Target: HTH arsR-type domain-containing protein, from Candidatus Gottesmanbacteria (possibly one domain of it), with the sequence MINLRCRKCLITASDSSRLFILEYLKKIDREATVNEVVKKLTLRQPTVTFHINKLASVGLIKKRKTGRQVFLKAHLRSSGCSQCILHN
Binder: a minibinder, which starts as SLFEQLAKSGSIDSVVENGELPPELAEEYGGPPELDEDMSDEELAEAMARNFARSIRYFRENKDKMDSEQREDYIKSMRRLIEIFYRFVKANS

Co-folded model of the target and the binder:
Amino acid sequence: MINLRCRKCLITASDSSRLFILEYLKKIDREATVNEVVKKLTLRQPTVTFHINKLASVGLIKKRKTGRQVFLKAHLRSSGCSQCILHN
Amino acid sequence: SLFEQLAKSGSIDSVVENGELPPELAEEYGGPPELDEDMSDEELAEAMARNFARSIRYFRENKDKMDSEQREDYIKSMRRLIEIFYRFVKANS
């Protein structure tokens, strides 16, 4: 049985572009700029930003703003979602 | 479900590797998904199926613009989404 917090995260990650972004950020295990993510996809930057904002809204990634740059990093909570299939 | 229909038709490998979605499934699952925290498990599975169909259509329409690394990475994401699908259905059966 999937708990309610995992359902919200699962719904958000159930898009191949959003899942790609999440898995890419998990793989590199460092901050990346939005432009780095855009270069890995064939989507336009506003579309990538939309997906990033969806992922951030449920806490799957974190955004850090520094001046004009936005840096992204995967953020998978250890409590409440530790058994979630997204942690693999 | 979309997964069951693809398995019945024998199309899963073709869908993932080549971006081929049978036209009748593309029509059925091609619309925008409605995702809501209050969805039943069946409604959630349908929403996930619609997202998968959109991902396949996106790949079909864009794979010629991808280099080989981008194509492999996107295929990997689609296979991961299928895995999430399968585990979700298994957990709720």

Every structure and every outcome below is computed, not measured, so real experiments could show different effects on binding.

Variant 1: Y58→W and D73→N

This variant changes Y58 on helix 4 to tryptophan and D73 on helix 5 to asparagine. It is predicted to stabilize the complex by a large margin, and both changes carry forward into the running best. Y58 hydrogen-bonds to the target's T42, through both that residue's side chain and its backbone, and packs against the target's L43. W58 keeps only the L43 packing. D73 rests on the target's F20; N73 stays there and adds a hydrogen bond to the backbone of the target's K40. Asparagine's neutral, polar amide probably suits this spot, but the two changes come together, so neither can take the credit alone.

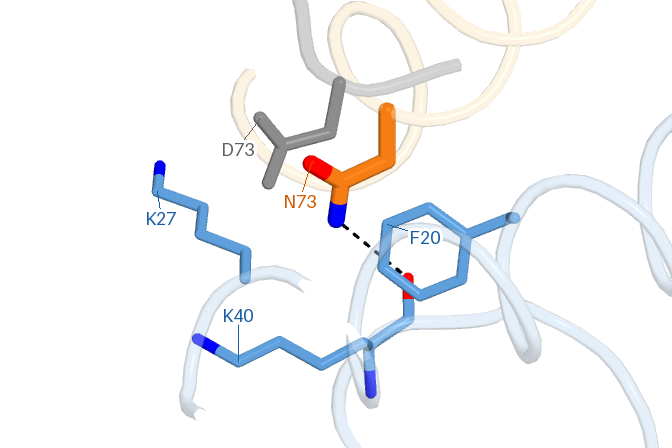
Close-up of D73→N, with the old side chain in gray, the new one in orange and the target's F20, K27 and K40 in blue. Dashes in these pictures mark polar contacts in a single prediction; the text counts only contacts that most of the models share.

Variant 2: N73→D and S77→A

Here N73 returns to aspartate, and S77, one turn further along helix 5, becomes alanine. The pair is expected to be a far weaker binder, so the running best stays as it is. D73 still packs on the target's F20 but loses the hydrogen bond to the K40 backbone. S77 hydrogen-bonds to the backbone of the target's S16 and F20 and packs on both; A77 keeps only the F20 packing. Alanine has no polar group to replace serine's hydroxyl, which may explain part of the drop. How much belongs to each change is not separable.

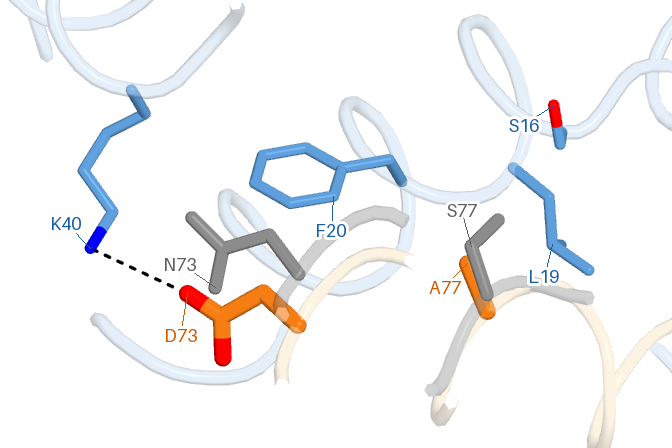
Close-up of S77→A and N73→D, with the target's S16, L19, F20 and K40.

Variant 3: I84→M

I84 sits on helix 5 and packs against the target's L19 and I85. Changing it to methionine is predicted to destabilize the complex, and the change is dropped. M84 keeps both of those neighbors and even adds the target's L86, so the contacts don't account for the loss. One possibility is that methionine's longer, more flexible chain pays a price for settling into place that isoleucine avoids.

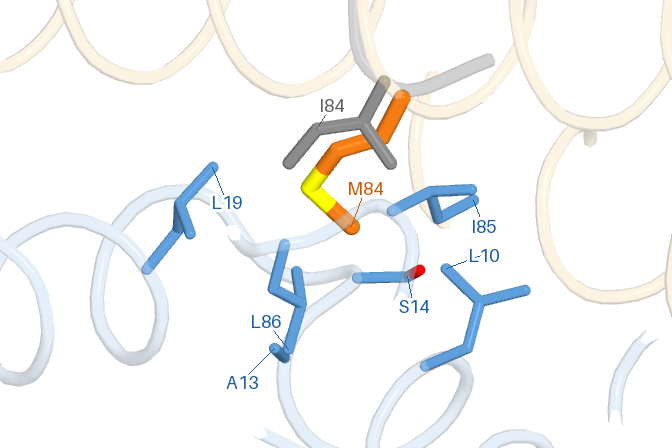
Close-up of I84→M, with the target's L10, A13, S14, L19, I85 and L86.

Variant 4: I75→V

I75 is also on helix 5. Trimming it to valine is predicted to leave binding about where it was, and the running best is kept. Neither side chain has a steady contact with the target. A small change of size between two similar nonpolar residues, away from the target, would be expected to matter little to binding.

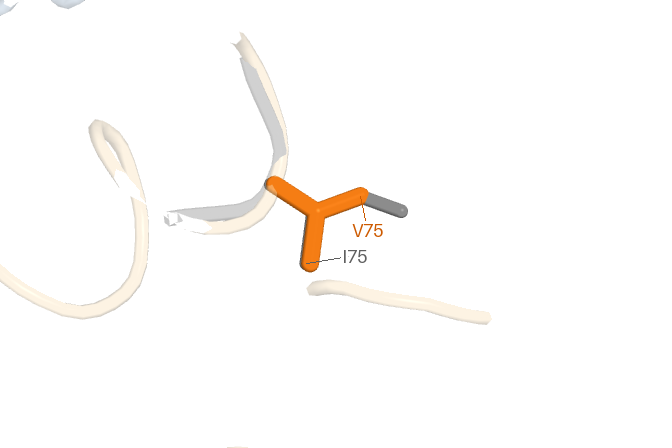
Close-up of I75→V, where no target residue is close enough to be drawn.

Variant 5: L44→K and F88→W

L44 on helix 4 becomes lysine, and F88 near the end of helix 5 becomes tryptophan. Together they are expected to make a far weaker binder, and neither is kept. L44 packs on the target's R7 and I11. K44 still touches I11, but now puts a positive charge close to the positively charged R7, a likely source of repulsion. W88 holds on to the target's I2 and L10, just as F88 does. Elsewhere, the binder's M39 loses its backbone hydrogen bond to R7, and Q70 loses its packing on the target's L41 and T42. The lysine looks like the more probable culprit, though no variant tests it alone.

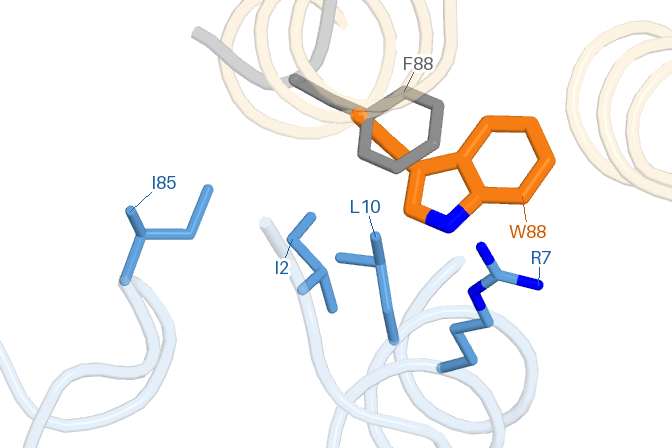
Close-up of F88→W, with the target's I2, R7, L10 and I85.

Variant 6: K65→T and R80→Y

K65, at the end of helix 4, becomes threonine, and R80 on helix 5 becomes tyrosine. This variant is predicted to destabilize the complex strongly, so the running best stands. K65 has no steady contact with the target before or after. R80 does a great deal: it packs on the target's L19, forms a salt bridge with E23 and hydrogen-bonds to the backbone of I85 and N88, despite lying near the like-charged K26. Y80 keeps only the L19 packing. Tyrosine carries no positive charge to pair with E23, which probably contributes to the loss.

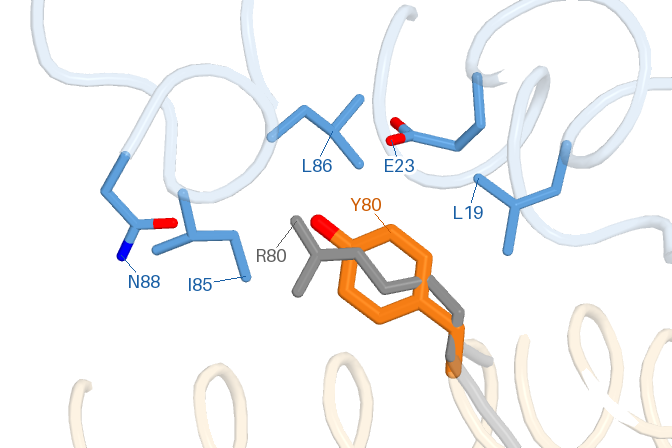
Close-up of R80→Y, with the target's L19, E23, I85, L86 and N88.

Variant 7: A47→M and Q70→T

On helix 4, A47 grows to methionine; on helix 5, Q70 shrinks to threonine. The pair is expected to be a weaker binder and is not carried forward. A47 only grazes the target's I11, whereas M47 packs firmly on it. Q70 packs on the target's L41 and T42 and hydrogen-bonds to the L41 backbone; T70 keeps the packing and loses the hydrogen bond. Threonine's shorter side chain may simply not reach. The added packing from M47 evidently does not rescue the pair.

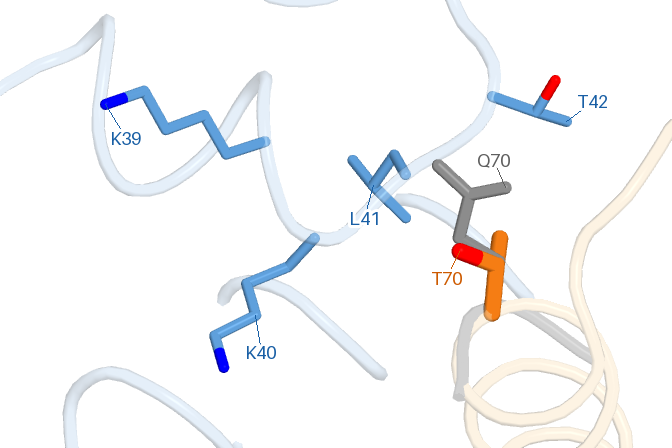
Close-up of Q70→T, with the target's K39, K40, L41 and T42.

Variant 8: M48→L and S55→D

Both changes are on helix 4: M48 becomes leucine and S55 becomes aspartate. The result is predicted to stabilize the complex, and both changes join the running best. M48 has only slight contact with the target's I11 and S14, while L48 packs on L10. S55 hydrogen-bonds to the backbone of the target's S16. D55 keeps that bond, adds one to the S16 side chain and packs there too, though it sits near the like-charged D15. Aspartate's strongly polar carboxylate may suit S16 well enough to outweigh that neighbor, but the gain belongs to the pair.

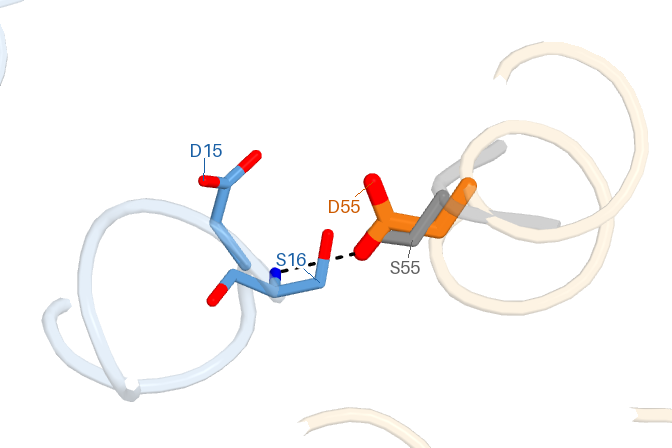
Close-up of S55→D, with the target's D15 and S16.

Variant 9: N73→F

Position 73 returns, this time alone, as phenylalanine. It is expected to be a far weaker binder, and N73 stays. F73 packs more widely, on the target's F20, E23 and Y24, but the hydrogen bond to the K40 backbone is gone. Nearby, the binder's W58 no longer packs on the target's T42, Q70 loses L41, and Y74 loses its hydrogen bond to the T42 backbone. A bulky side chain that cannot hydrogen-bond seems a poor fit here, even though it touches more of the target.

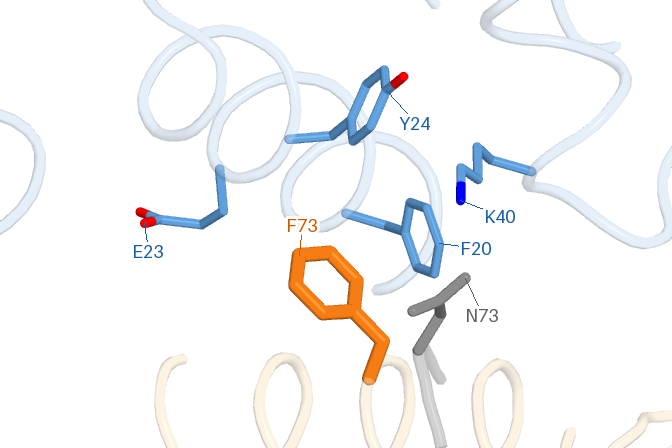
Close-up of N73→F, with the target's F20, E23, Y24 and K40.

Variant 10: E37→Y

E37 lies in the loop before helix 4. As tyrosine, it is predicted to bind about as well as the running best, which is left unchanged. E37 packs on the target's K8, and its backbone hydrogen-bonds to R7. Y37 loses that backbone bond but packs on L4, K8 and I11. The large aromatic ring's extra packing may roughly balance what is lost.

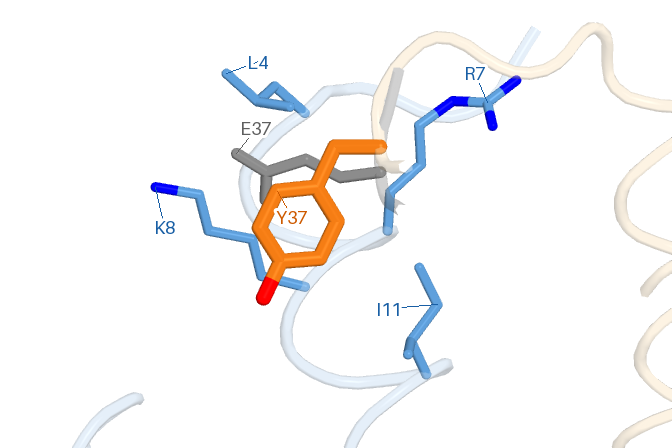
Close-up of E37→Y, with the target's L4, R7, K8 and I11.

Variant 11: R87→M and F88→L

These neighbors sit near the end of helix 5. Changing them together is predicted to destabilize the complex, so both are dropped. The binder's R87 packs on the target's N88, and M87 shifts to the target's I85. The binder's F88 packs on the target's I2, L10 and I85, while L88 keeps only I2. Leucine is smaller and has no ring, so it probably covers less of this nonpolar patch. L48 also loses its packing on L10, and the two changes cannot be judged separately.

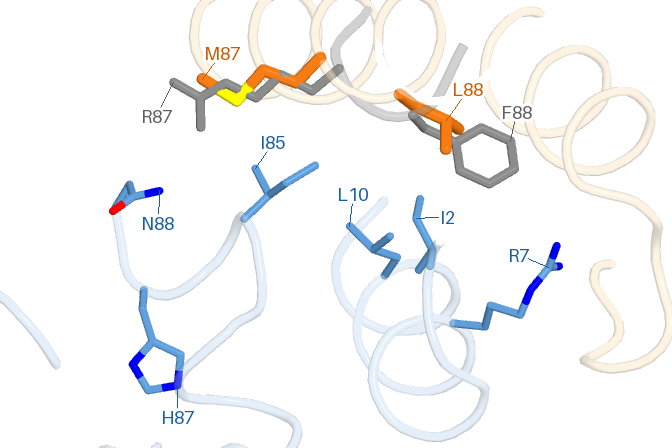
Close-up of F88→L and R87→M, with the target's I2, R7, L10, I85, H87 and N88.

Variant 12: L35→K and I84→E

L35, in the loop before helix 4, becomes lysine, and I84 on helix 5 becomes glutamate. The variant is expected to be a far weaker binder, and the running best holds. L35 packs on the target's I11; I84 packs on L19, I85 and L86. The model cannot place the changed binder reliably against the target, so there are no new contacts to read. Putting charged groups where nonpolar side chains meet nonpolar partners is a likely reason, though the share of each change is unknown.

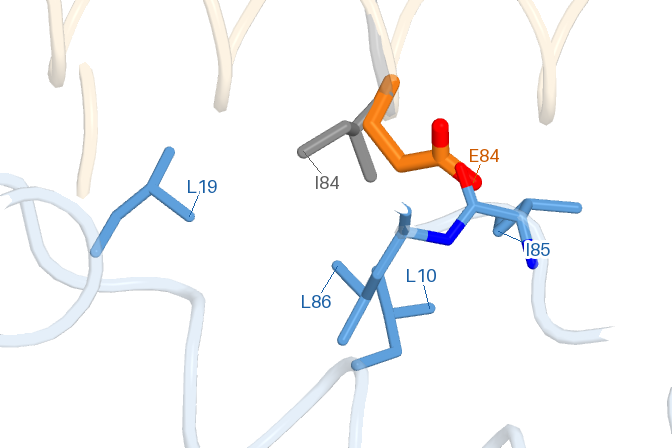
Close-up of I84→E, with the variant laid onto the earlier design's pose and the target's L10, L19, I85 and L86.

Variant 13: N51→Q

N51, on helix 4, gains one carbon of length and keeps its amide. This single change is predicted to stabilize the complex, and Q51 enters the running best. N51 hydrogen-bonds to the backbone of the target's S14; Q51 merely skims S14 and D15. Elsewhere, the binder's D41 begins to pack on the target's M1. A lost hydrogen bond would usually suggest the opposite outcome, so the contacts do not explain this gain.

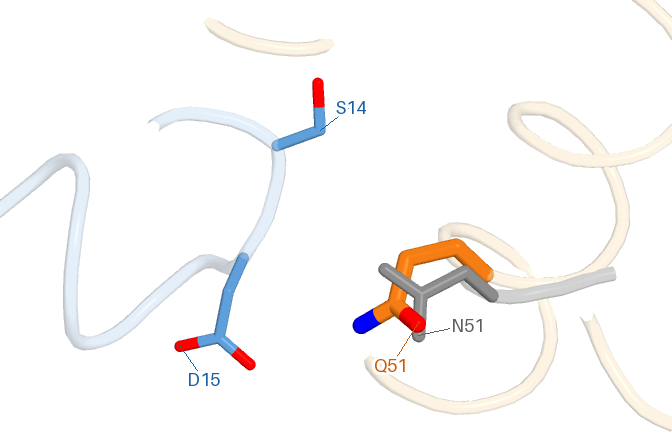
Close-up of N51→Q, with the target's S14 and D15.

Variant 14: K63→R and M78→L

K63 on helix 4 becomes arginine, and M78 on helix 5 becomes leucine. The pair is expected to be a weaker binder and is set aside. Position 63 has no steady target contact with either residue. M78 lightly touches the target's S16, and L78 packs on it more fully, while D41 loses its packing on M1. That small loss is the only visible hint, and it hardly explains the result.

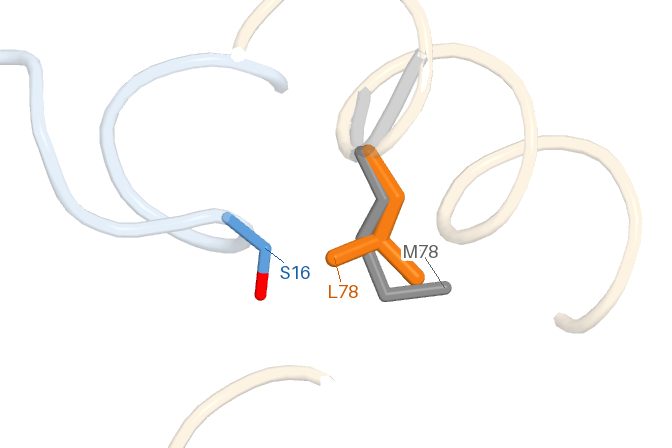
Close-up of M78→L, with the target's S16.

Variant 15: K63→R and L81→Q

K63→R appears again, now with L81 on helix 5 changed to glutamine. Predicted binding is essentially unchanged, and the running best remains. L81 packs on the target's S14, S16 and L19. Q81 keeps S16 and L19 and replaces the S14 packing with a hydrogen bond to the S14 backbone. That new polar contact may offset the lost nonpolar one. The binder's F85, however, loses its packing on the target's L10 and S14.

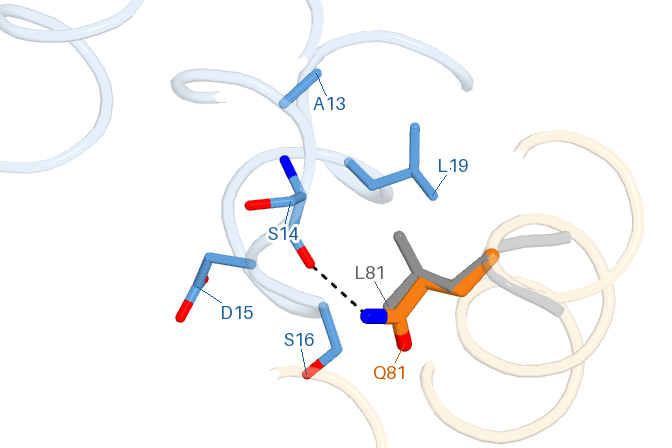
Close-up of L81→Q, with the target's A13, S14, D15, S16 and L19.

Variant 16: R50→Y and S77→A

R50 on helix 4 becomes tyrosine, and S77 on helix 5 again becomes alanine. The variant is predicted to destabilize the complex, so neither change is kept. Position 50 has no steady contact with the target either way. A77 still packs on the target's S16 and F20, but both hydrogen bonds to their backbones disappear. As before, alanine's lack of a polar group is the probable weakness, although R50→Y could also contribute.

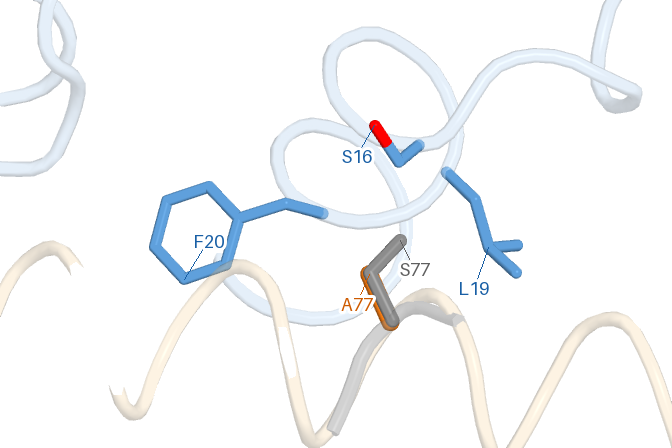
Close-up of S77→A, with the target's S16, L19 and F20.

Variant 17: A26→V and L81→Q

L81→Q is tried again, this time with A26 on helix 3 changed to valine. The pair is expected to be a weaker binder, and the running best is unchanged. Position 26 has no steady target contact. Q81 packs on the target's S16 and L19 but, in this model, forms no hydrogen bond to S14, so nothing seems to make up for the lost leucine packing there. The binder's E37, D41 and F85 also lose their packing on K8, M1 and L10.

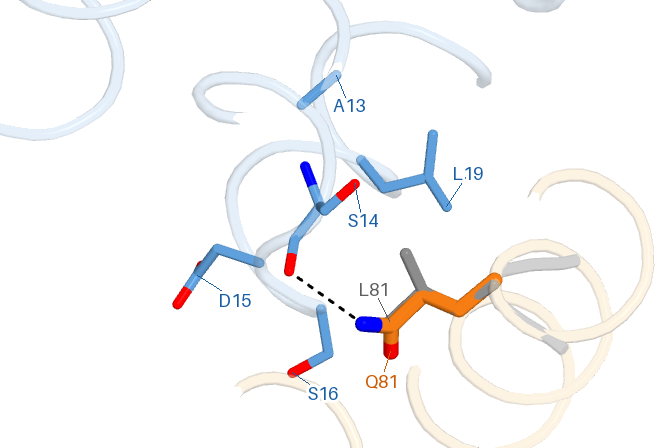
Close-up of L81→Q, with the target's A13, S14, D15, S16 and L19.

The final design

The overall best is the variant that brought in N51→Q. It carries Y58→W, D73→N, M48→L, S55→D and N51→Q, and is predicted to be a far stronger binder than the starting design. Its sequence is SLFEQLAKSGSIDSVVENGELPPELAEEYGGPPELDEDMSDEELAEALARQFARDIRWFRENKDKMDSEQRENYIKSMRRLIEIFYRFVKANS

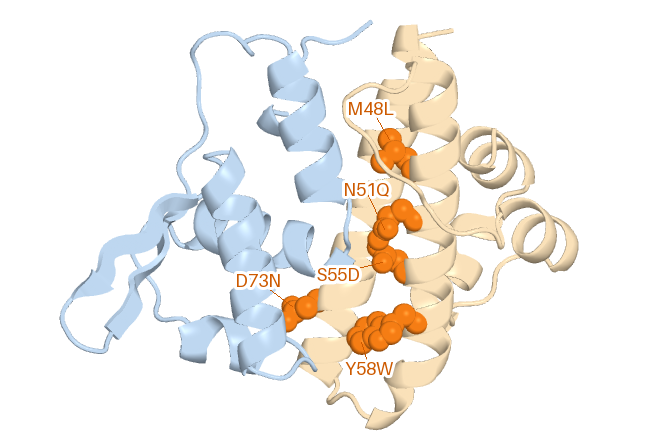
The whole final complex, with the target in pale blue, the binder in pale orange and the side chains that differ from the start as orange spheres.

What this target wants from a binder

The predictions favor a binder that lays nonpolar side chains on the target's nonpolar patches and polar ones on its exposed backbone. Helix 5 carries much of the interface. At 84, near the target's L19, I85 and L86, isoleucine is favored: methionine alone is predicted to be weaker, and glutamate fares far worse alongside L35→K. At 88, near I2 and L10, phenylalanine is the safest choice, since tryptophan and leucine both appear in weaker variants, though never alone.

Position 73 needs a compact polar side chain that packs on F20 and reaches the K40 backbone. Asparagine fits, and phenylalanine alone is clearly disfavored; the case against aspartate is less certain because it always changes with a partner. Serine at 77 and glutamine at 70 also appear worth keeping for their hydrogen bonds to the target's backbone, as does arginine at 80 for its salt bridge with E23. Each of these conclusions rests on paired changes.

On helix 4, leucine at 48, aspartate at 55 and tryptophan at 58 all arrive in favorable pairs, so their separate worth is open. Glutamine at 51 is favored on its own, for reasons the contacts do not show. Positions 37 and 75 tolerate the one change tried at each, and glutamine at 81 gives mixed results.

What to avoid is mostly a mismatch: a positive charge near the target's R7, charged groups against its nonpolar patches, or extra bulk bought at the cost of a hydrogen bond. More contact is not automatically better, as F73 and M84 both suggest.